# Nanobody substitutions against a putative anti-sigma regulatory factor

The target was a putative anti-sigma regulatory factor, a serine/threonine protein kinase from Cyanophyceae.

Target sequence: MQSDFLIRQSSLQVTSDLKALETVLAWLEQFNHPDLTQETWWQYQVMVAEGFTNAARHAHQHLPTTTPILLEVHLYTQAIEIRIWDQGLPFDLPGKLADLLQQQPLLDPLEQESGRGLLFLHRLSDELSYSPVEPQGNCLLLRKYLVTAPAPYS

Starting nanobody, numbered sequentially: EVQLVESGGGLVQPGGSLRLSCAASGRTDSIYLMGWFRQAPGKGRELVASILAIGNIKYYPDSVEGRFTISRDNAKRMVYLQMNSLRAEDTAVYYCAADEGPFGPTDYDYWGQGTQVTVSS

Computed backbone of the complex, before any changes:
């Protein structure tokens, strides 16, 4: 296993209002830089947007829109980790994902609509977990490994 | 079933601007990703802009980044491509496209018939 060092960390708390996504994406801009490809930066944005939407639309579907969602991004030398805490009831997200992956070759596009964001999270992330946390709610963890550029003249 | 109709193409001088429009109709609530492609004579189609329904997250290849801007108006079911600082190499048929699925197939699910953009002195 390679050692990773933390380069940057930031947290943001927002409400469950879907309009807060603009604030979330603006906050995420601090993790963009010229060395990222446009594709990689796009992937970070999609992972955060779909993770936030999962918390706001699904985990909090029966909670007030004022219910907070906490986001945290850790940028390491060889990975980025995105954590999103919701206040919802426990949910078997890995089981739901497994069901979606088994059904996808057999479903028409309309039946796949409700799981589309979760499928994107699965496809874009190298690791994905969703676990209950103390004192309440759940944490969605998305991890993506970064490819380091070769050193010059090595 | 989604139908896409492009408009706004035409003849323009180098350095000029055009705004393309794409009207979407039918079952549009299922659309997750929309994009603009272009195809010059004798070349393959190339993506020039895309926009996700979620968060209006946008993507541009290097060839148009900084010059082209994609946007959408959900109430009007419209997607736009603002093209600035046009160059002769931007001459192509421009297609609007829409996708409902996760990334899997190489092509989008739905395509318009295209609109011609010609950049010449």
């Amino acid at each position: 296993m390679q050692s990773d060092f933390l380069i940057r960390q930031s947290s943001l708390q927002v409400t469950s209002d879907l309009k807060a996504l603009e604030t979330v994406l603006a906050w995420l801009e601090q993790f963009n830089h010229p060395d990222l490809t446009q594709e990689t930066w796009w992937q970070y944005q999609v992972m955060v947007a779909e993770g936030f939407t999962n918390a706001a639309r699904h985990a909090h579907q029966h909670l007030p829109t004022t219910t907070p969602i906490l986001l945290e991004v850790h940028l390491y030398t060889q990975a980025i980790e995105i954590r999103i805490w919701d206040q919802g009831l426990p949910f078997d997200l890995p089981g739901k994902l497994a069901d979606l992956l088994q059904q996808q070759p057999l479903l028409d596009p309309l039946e796949q609509e409700s799981g589309r964001g979760l499928l994107f999270l699965h496809r874009l992330s190298d690791e994905l977990s969703y676990s209950p946390v103390e004192p309440q709610g759940n944490c969605l963890l998305l991890r993506k490994y970064l490819v380091t550029a070769p050193a010059p003249y090595s | 079933e989604v139908q896409l109709v492009e408009s706004g193409g035409g003849l323009v001088q180098p350095g000029g601007s055009l705004r393309l429009s794409c009207a979407a109709s039918g079952r549009t609530d299922s659309i997750y990703l929309m994009g603009w492609f272009r195809q010059a004579p004798g070349k393959g189609r190339e993506l020039v802009a895309s926009i996700l329904a979620i968060g209006n997250i946008k993507y541009y290849p290097d060839s148009v980044e900084g010059r082209f801007t994609i946007s959408r108006d959900n109430a009007k079911r419209m997607v736009y491509l603002q093209m600035n600082s046009l160059r002769a190499e931007d001459t192509a048929v421009y297609y609007c496209a829409a996708d409902e699925g996760p990334f899997g197939p190489t092509d989008y699910d739905y395509w318009g018939q295209g609109t011609q953009v010609t950049v010449s002195s």

All structures and outcomes were computed, and no experiment supports these predictions of interface quality.

## Aspartate 29 to tyrosine, tyrosine 32 to leucine

In the binder's CDR1, Asp29 grazed target Glu113, while Tyr32 hydrogen-bonded to target Glu50 and packed against Glu50, Arg116 and Phe120. The mutant was predicted to be very harmful. No reliable pose emerged; losing the ring at 32 may have mattered, but neither substitution was tested alone.

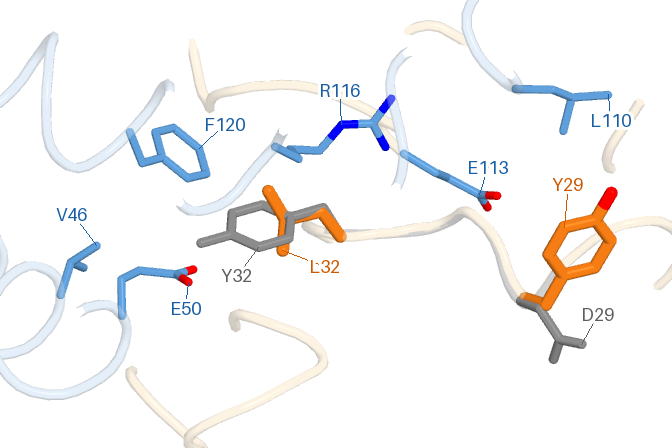
Leu32 and Tyr29 overlaid on the earlier pose near target Glu50 and Glu113, with old side chains gray, new ones orange and target residues blue. Dashes in these pictures mark polar contacts in a single prediction; the text follows the consensus of the predictions, so the two can differ.

## Tyrosine 59 to serine, phenylalanine 103 to glycine

Tyr59 in CDR2 lay against target Gln38, Glu39 and Trp42, and Phe103 in CDR3 against target Trp42 and Phe120. This pair underperformed severely in silico. It could not be placed confidently, perhaps because aromatic packing around Trp42 had been stripped away.

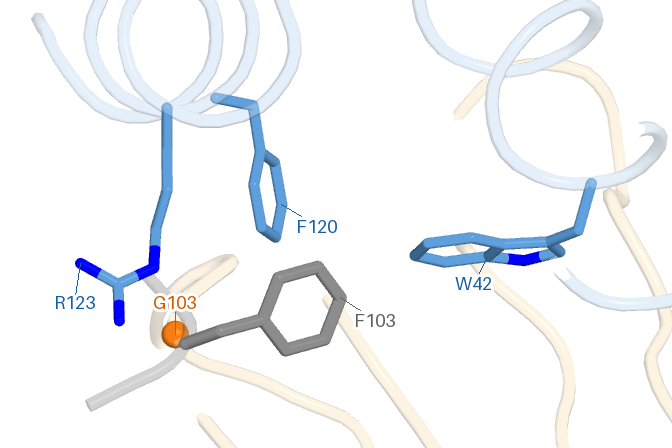
Phenylalanine 103 to glycine, overlaid on the earlier pose near target Trp42 and Phe120.

## Isoleucine 54 to glutamate

Ile54 in CDR2 nestled among target Leu21, Ala49, Glu50 and Thr53. The substitution was predicted to be strongly harmful. No dependable pose remained, plausibly because a carboxylate suited neither the nonpolar surroundings nor the neighbouring acid.

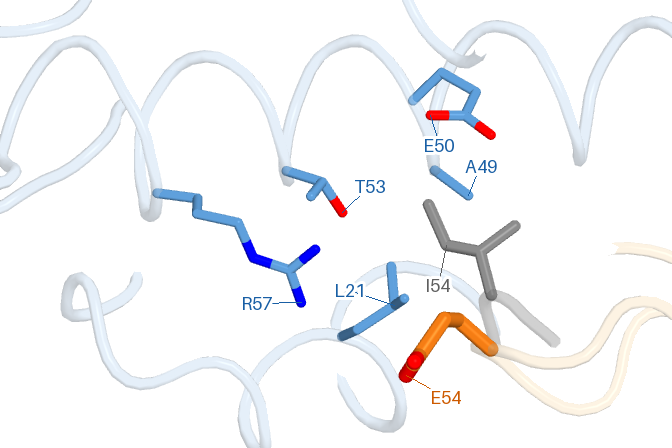
Isoleucine 54 to glutamate, overlaid on the earlier pose near target Ala49 and Glu50.

## Tyrosine 59 to glutamate

The binder's Tyr59 covered target Gln38, Glu39 and Trp42. Its replacement greatly underperformed in silico, leaving the pose uncertain. Glutamate probably sacrificed ring packing while bringing negative charge toward Glu39.

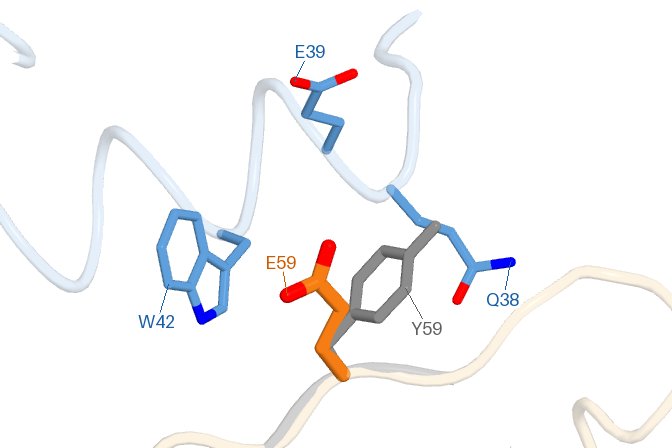
Tyrosine 59 to glutamate, overlaid on the earlier pose near target Gln38, Glu39 and Trp42.

## Arginine 27 to leucine, proline 102 to leucine

Arg27 in CDR1 rested on target Leu110, and Pro102 in CDR3 brushed target Gln104, Gln112, Leu119 and Phe120. The pair was predicted to be harmless but brought no gain, so the starting sequence remained the working design. Leu102 packed against target Phe120, while Leu27 found no steady partner. Packing lost at binder Tyr32, Glu100 and Phe103 may have offset the new contact.

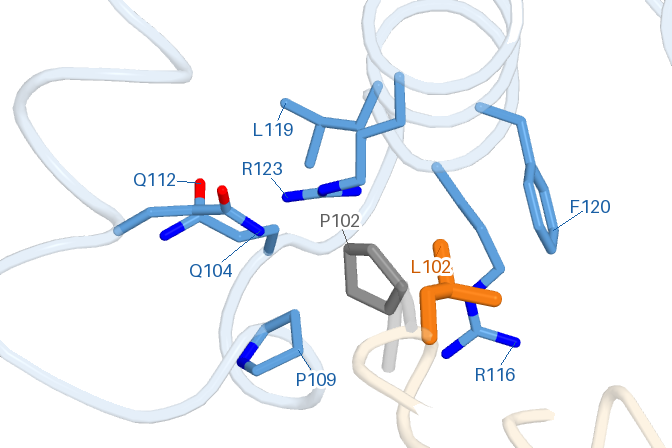
Proline 102 to leucine, with target Leu119 and Phe120.

## Tyrosine 32 to methionine, isoleucine 54 to leucine

Binder Tyr32 and Ile54 both touched target Glu50, among their other partners. The mutant underperformed heavily in silico. It lacked a trustworthy pose, and either substitution could have been responsible.

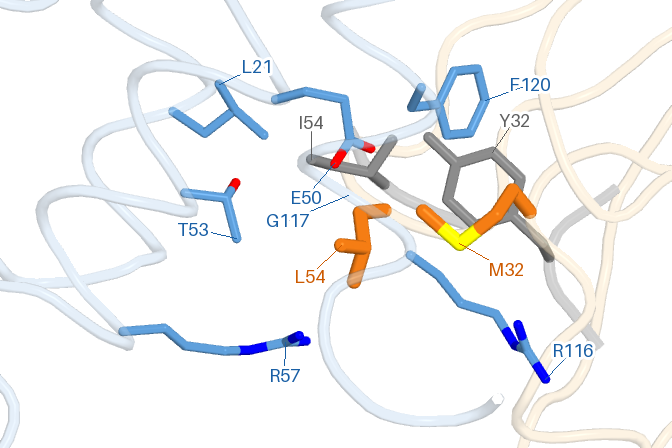
The substituted Met32 and Leu54, with target Glu50, Thr53 and Phe120.

## Isoleucine 54 to leucine

Here only binder Ile54, against target Leu21, Ala49, Glu50 and Thr53, was changed. The substitution was predicted to be very harmful, again yielding no reliable pose. Leucine matches isoleucine in size but branches farther from the backbone, so shape apparently mattered beyond hydrophobicity.

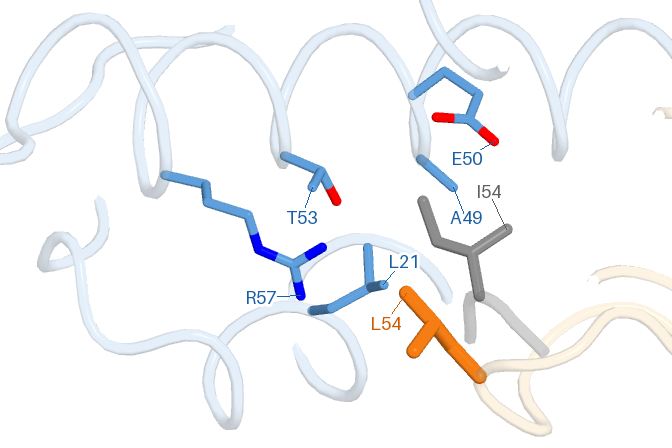
Isoleucine 54 to leucine, overlaid on the earlier pose near target Leu21, Ala49 and Thr53.

## Phenylalanine 103 to tyrosine, glycine 104 to serine

In CDR3, Phe103 contacted target Trp42 and Phe120, whereas Gly104 had no steady partner. The mutant outperformed the working design in silico and replaced it. Tyr103 now met target Leu119, and Ser104 remained unengaged. Binder Pro102 gained a backbone hydrogen bond with target Arg123, while binder Glu100 left target Pro109. The loop may have seated better, though neither substitution could be credited alone.

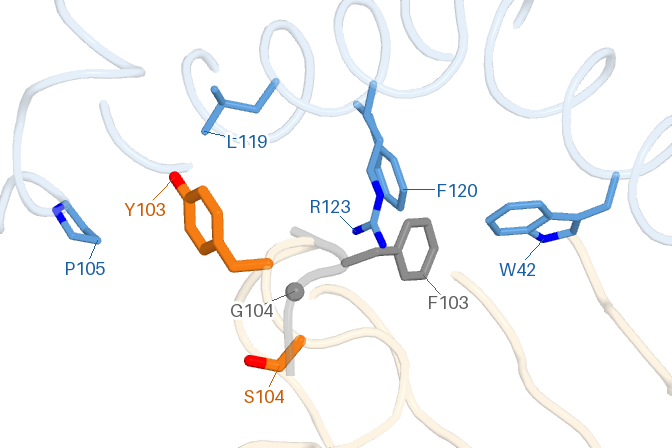
The substituted Tyr103 and Ser104, with target Leu119, Phe120 and Arg123.

## Aspartate 29 to serine, leucine 52 to valine

Binder Asp29 skimmed target Glu113, and Leu52 in CDR2 packed against target Trp42 and Val46. The pair was predicted to be helpful and was carried forward.

Ser29 lightly touched target Glu113 and Arg116, Val52 kept Trp42, and the pose shifted. Binder Pro102 reached target Val46 but lost its bond with Arg123, while binder Tyr103 settled against target Phe120 and Arg123. Binder Tyr32 and Ile54 lost target Arg116 and Leu21, respectively. The smaller side chains may have allowed a better CDR3 fit.

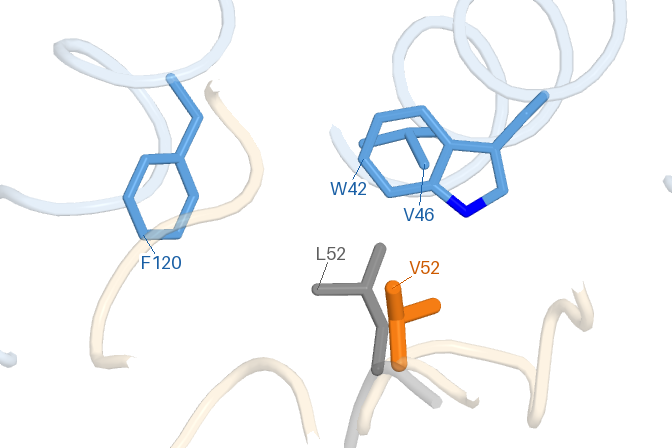
Leucine 52 to valine, with target Trp42 and Val46.

## Proline 105 to leucine

Pro105 in CDR3 lay against target Glu39 and Trp42. The mutant outperformed in silico and became the working design. Leu105 kept both partners, added target Gln38 and made a backbone hydrogen bond with Glu39, possibly helped by its longer reach and freer backbone.

Binder Leu33 gained packing with target Trp42, binder Val52 with target Val46, and binder Tyr103 formed a backbone hydrogen bond with target Gln43. Meanwhile, binder Tyr59 left Trp42, and framework Asp62 lost its hydrogen bond to Gln38.

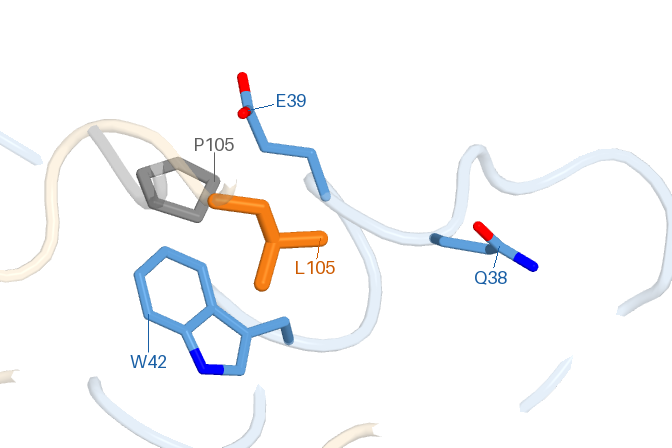
Proline 105 to leucine, with target Gln38, Glu39 and Trp42.

## Serine 29 to glycine, leucine 33 to isoleucine

In CDR1, Ser29 now shared a backbone hydrogen bond with target Arg116, and Leu33 touched target Trp42. The substitutions were predicted to be harmless but were not kept. Both contacts survived, suggesting some latitude here, although binder Val52 lost target Val46 and binder Leu105 lost its bond with target Glu39.

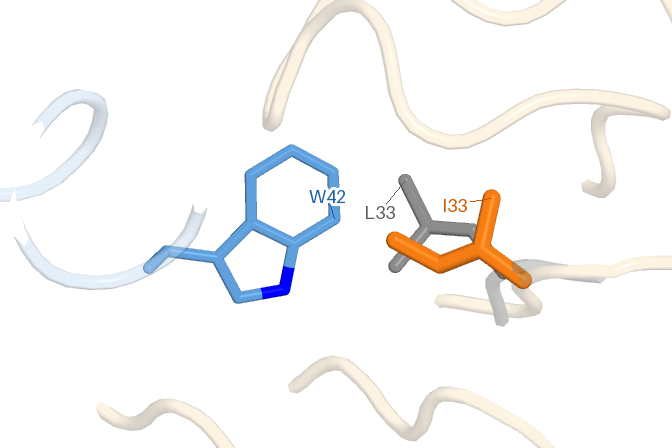
Leucine 33 to isoleucine, with target Trp42.

## Isoleucine 54 to tyrosine, glutamate 100 to histidine

Binder Ile54 contacted target Ala49, Glu50 and Thr53, while Glu100 in CDR3 had a backbone hydrogen bond with target Arg116. The mutant underperformed by a wide margin in silico. Tyr54 only grazed target Glu50, and His100 target Arg116 and Phe120. The ring may have been too bulky at 54, though histidine could also have contributed.

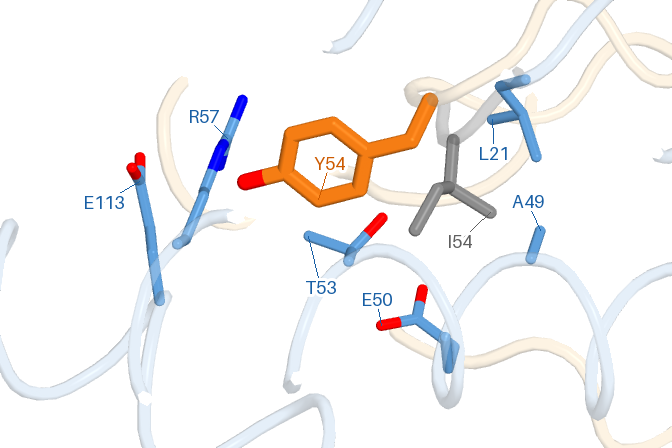
Isoleucine 54 to tyrosine, with target Ala49, Glu50 and Thr53.

## Tyrosine 32 to phenylalanine, tyrosine 103 to aspartate

Binder Tyr32 touched target Val46, Glu50 and Phe120, hydrogen-bonding to Glu50. Binder Tyr103 engaged target Phe120, Arg123 and Gln43. The pair was predicted to be harmless, and the working design stood. Phe32 packed against target Trp42, Val46 and Phe120, and Asp103 formed a salt bridge with target Arg123. These contacts may have compensated for lost hydrogen bonds and packing.

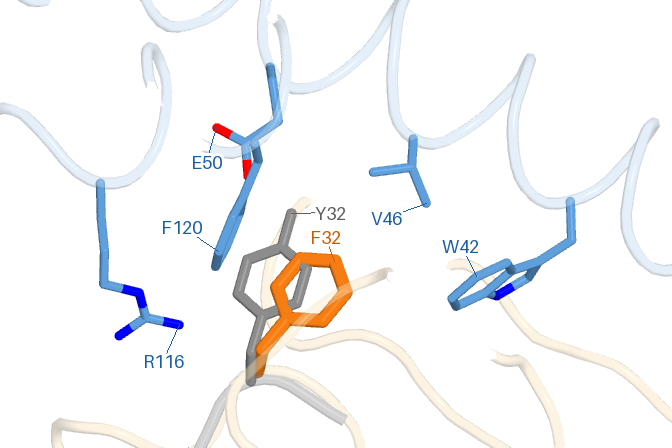
Tyrosine 32 to phenylalanine, with target Trp42, Val46, Glu50 and Phe120.

## Isoleucine 54 to glutamate, glutamate 100 to aspartate

Binder Ile54 rested on target Ala49, Glu50 and Thr53, and binder Glu100 bonded with target Arg116. The combination was predicted to be harmful. Glu54 formed a salt bridge with target Arg57, while Asp100 merely brushed target Phe120. The charge pair apparently could not repay the lost packing and backbone bond.

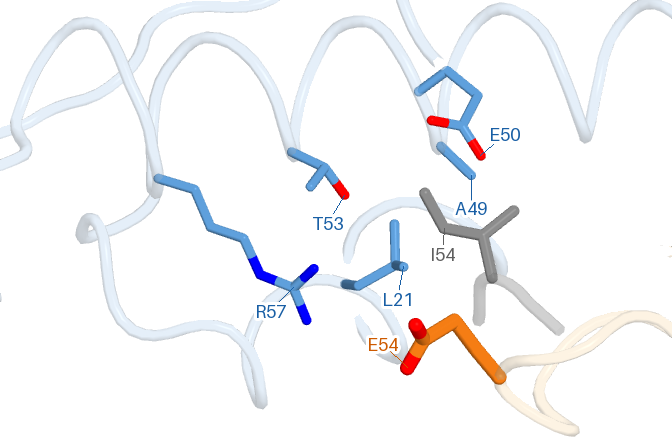
Isoleucine 54 to glutamate, with target Glu50, Thr53 and Arg57.

## Proline 102 to isoleucine, tyrosine 103 to phenylalanine

Binder Pro102 sat against target Val46 and Phe120, and binder Tyr103 engaged target Gln43, Phe120 and Arg123. The mutant underperformed in silico. Ile102 made no lasting contact, Phe103 scarcely reached Arg123, and binder Leu33, Val52 and Leu105 lost some packing, although binder Tyr59 gained some. Proline's rigidity, tyrosine's hydroxyl or both may have held the loop in place.

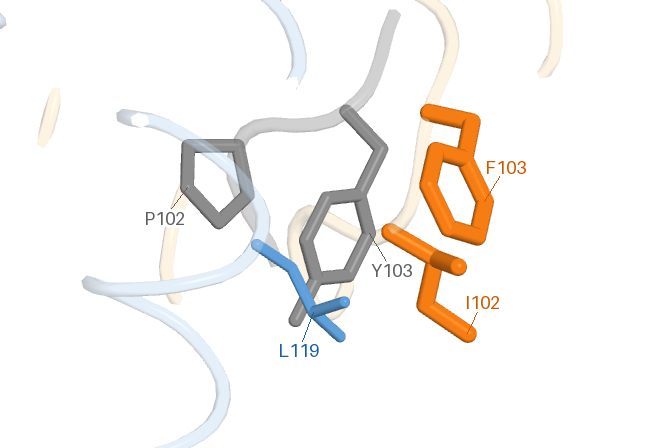
The substituted Ile102 and Phe103 near target Leu119, with the old binder overlaid on the new pose.

## What the predictions favored

The best design combined aspartate 29 to serine, leucine 52 to valine, phenylalanine 103 to tyrosine, glycine 104 to serine and proline 105 to leucine. It far outperformed the start in silico, with a confidently predicted interface.

Final sequence: EVQLVESGGGLVQPGGSLRLSCAASGRTSSIYLMGWFRQAPGKGRELVASIVAIGNIKYYPDSVEGRFTISRDNAKRMVYLQMNSLRAEDTAVYYCAADEGPYSLTDYDYWGQGTQVTVSS

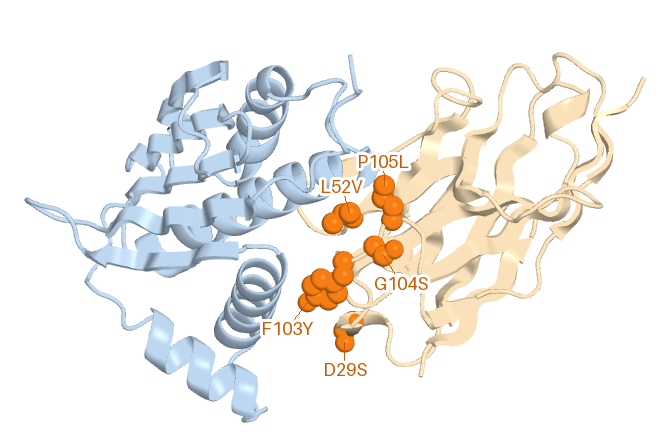
The final complex, with the target pale blue, the binder pale orange and side chains differing from the start as orange spheres.

The predictions favored closely fitted packing across the target's helices. The clearest preferences in the binder were isoleucine at 54 against target Ala49, Glu50 and Thr53, tyrosine over glutamate at 59 beside target Gln38, and leucine over proline at 105 against target Gln38, Glu39 and Trp42. The binder's aliphatic Leu33, Val52 and Ile57 together covered target Trp42 and Val46, although Ile57 was never varied.

Paired substitutions gave weaker support for an aromatic ring at binder position 32, proline at 102 and a polar group at 103 near target Arg123. The predictions argued against glutamate at 54 or 59, leucine at 54 and probably a bulky ring there too.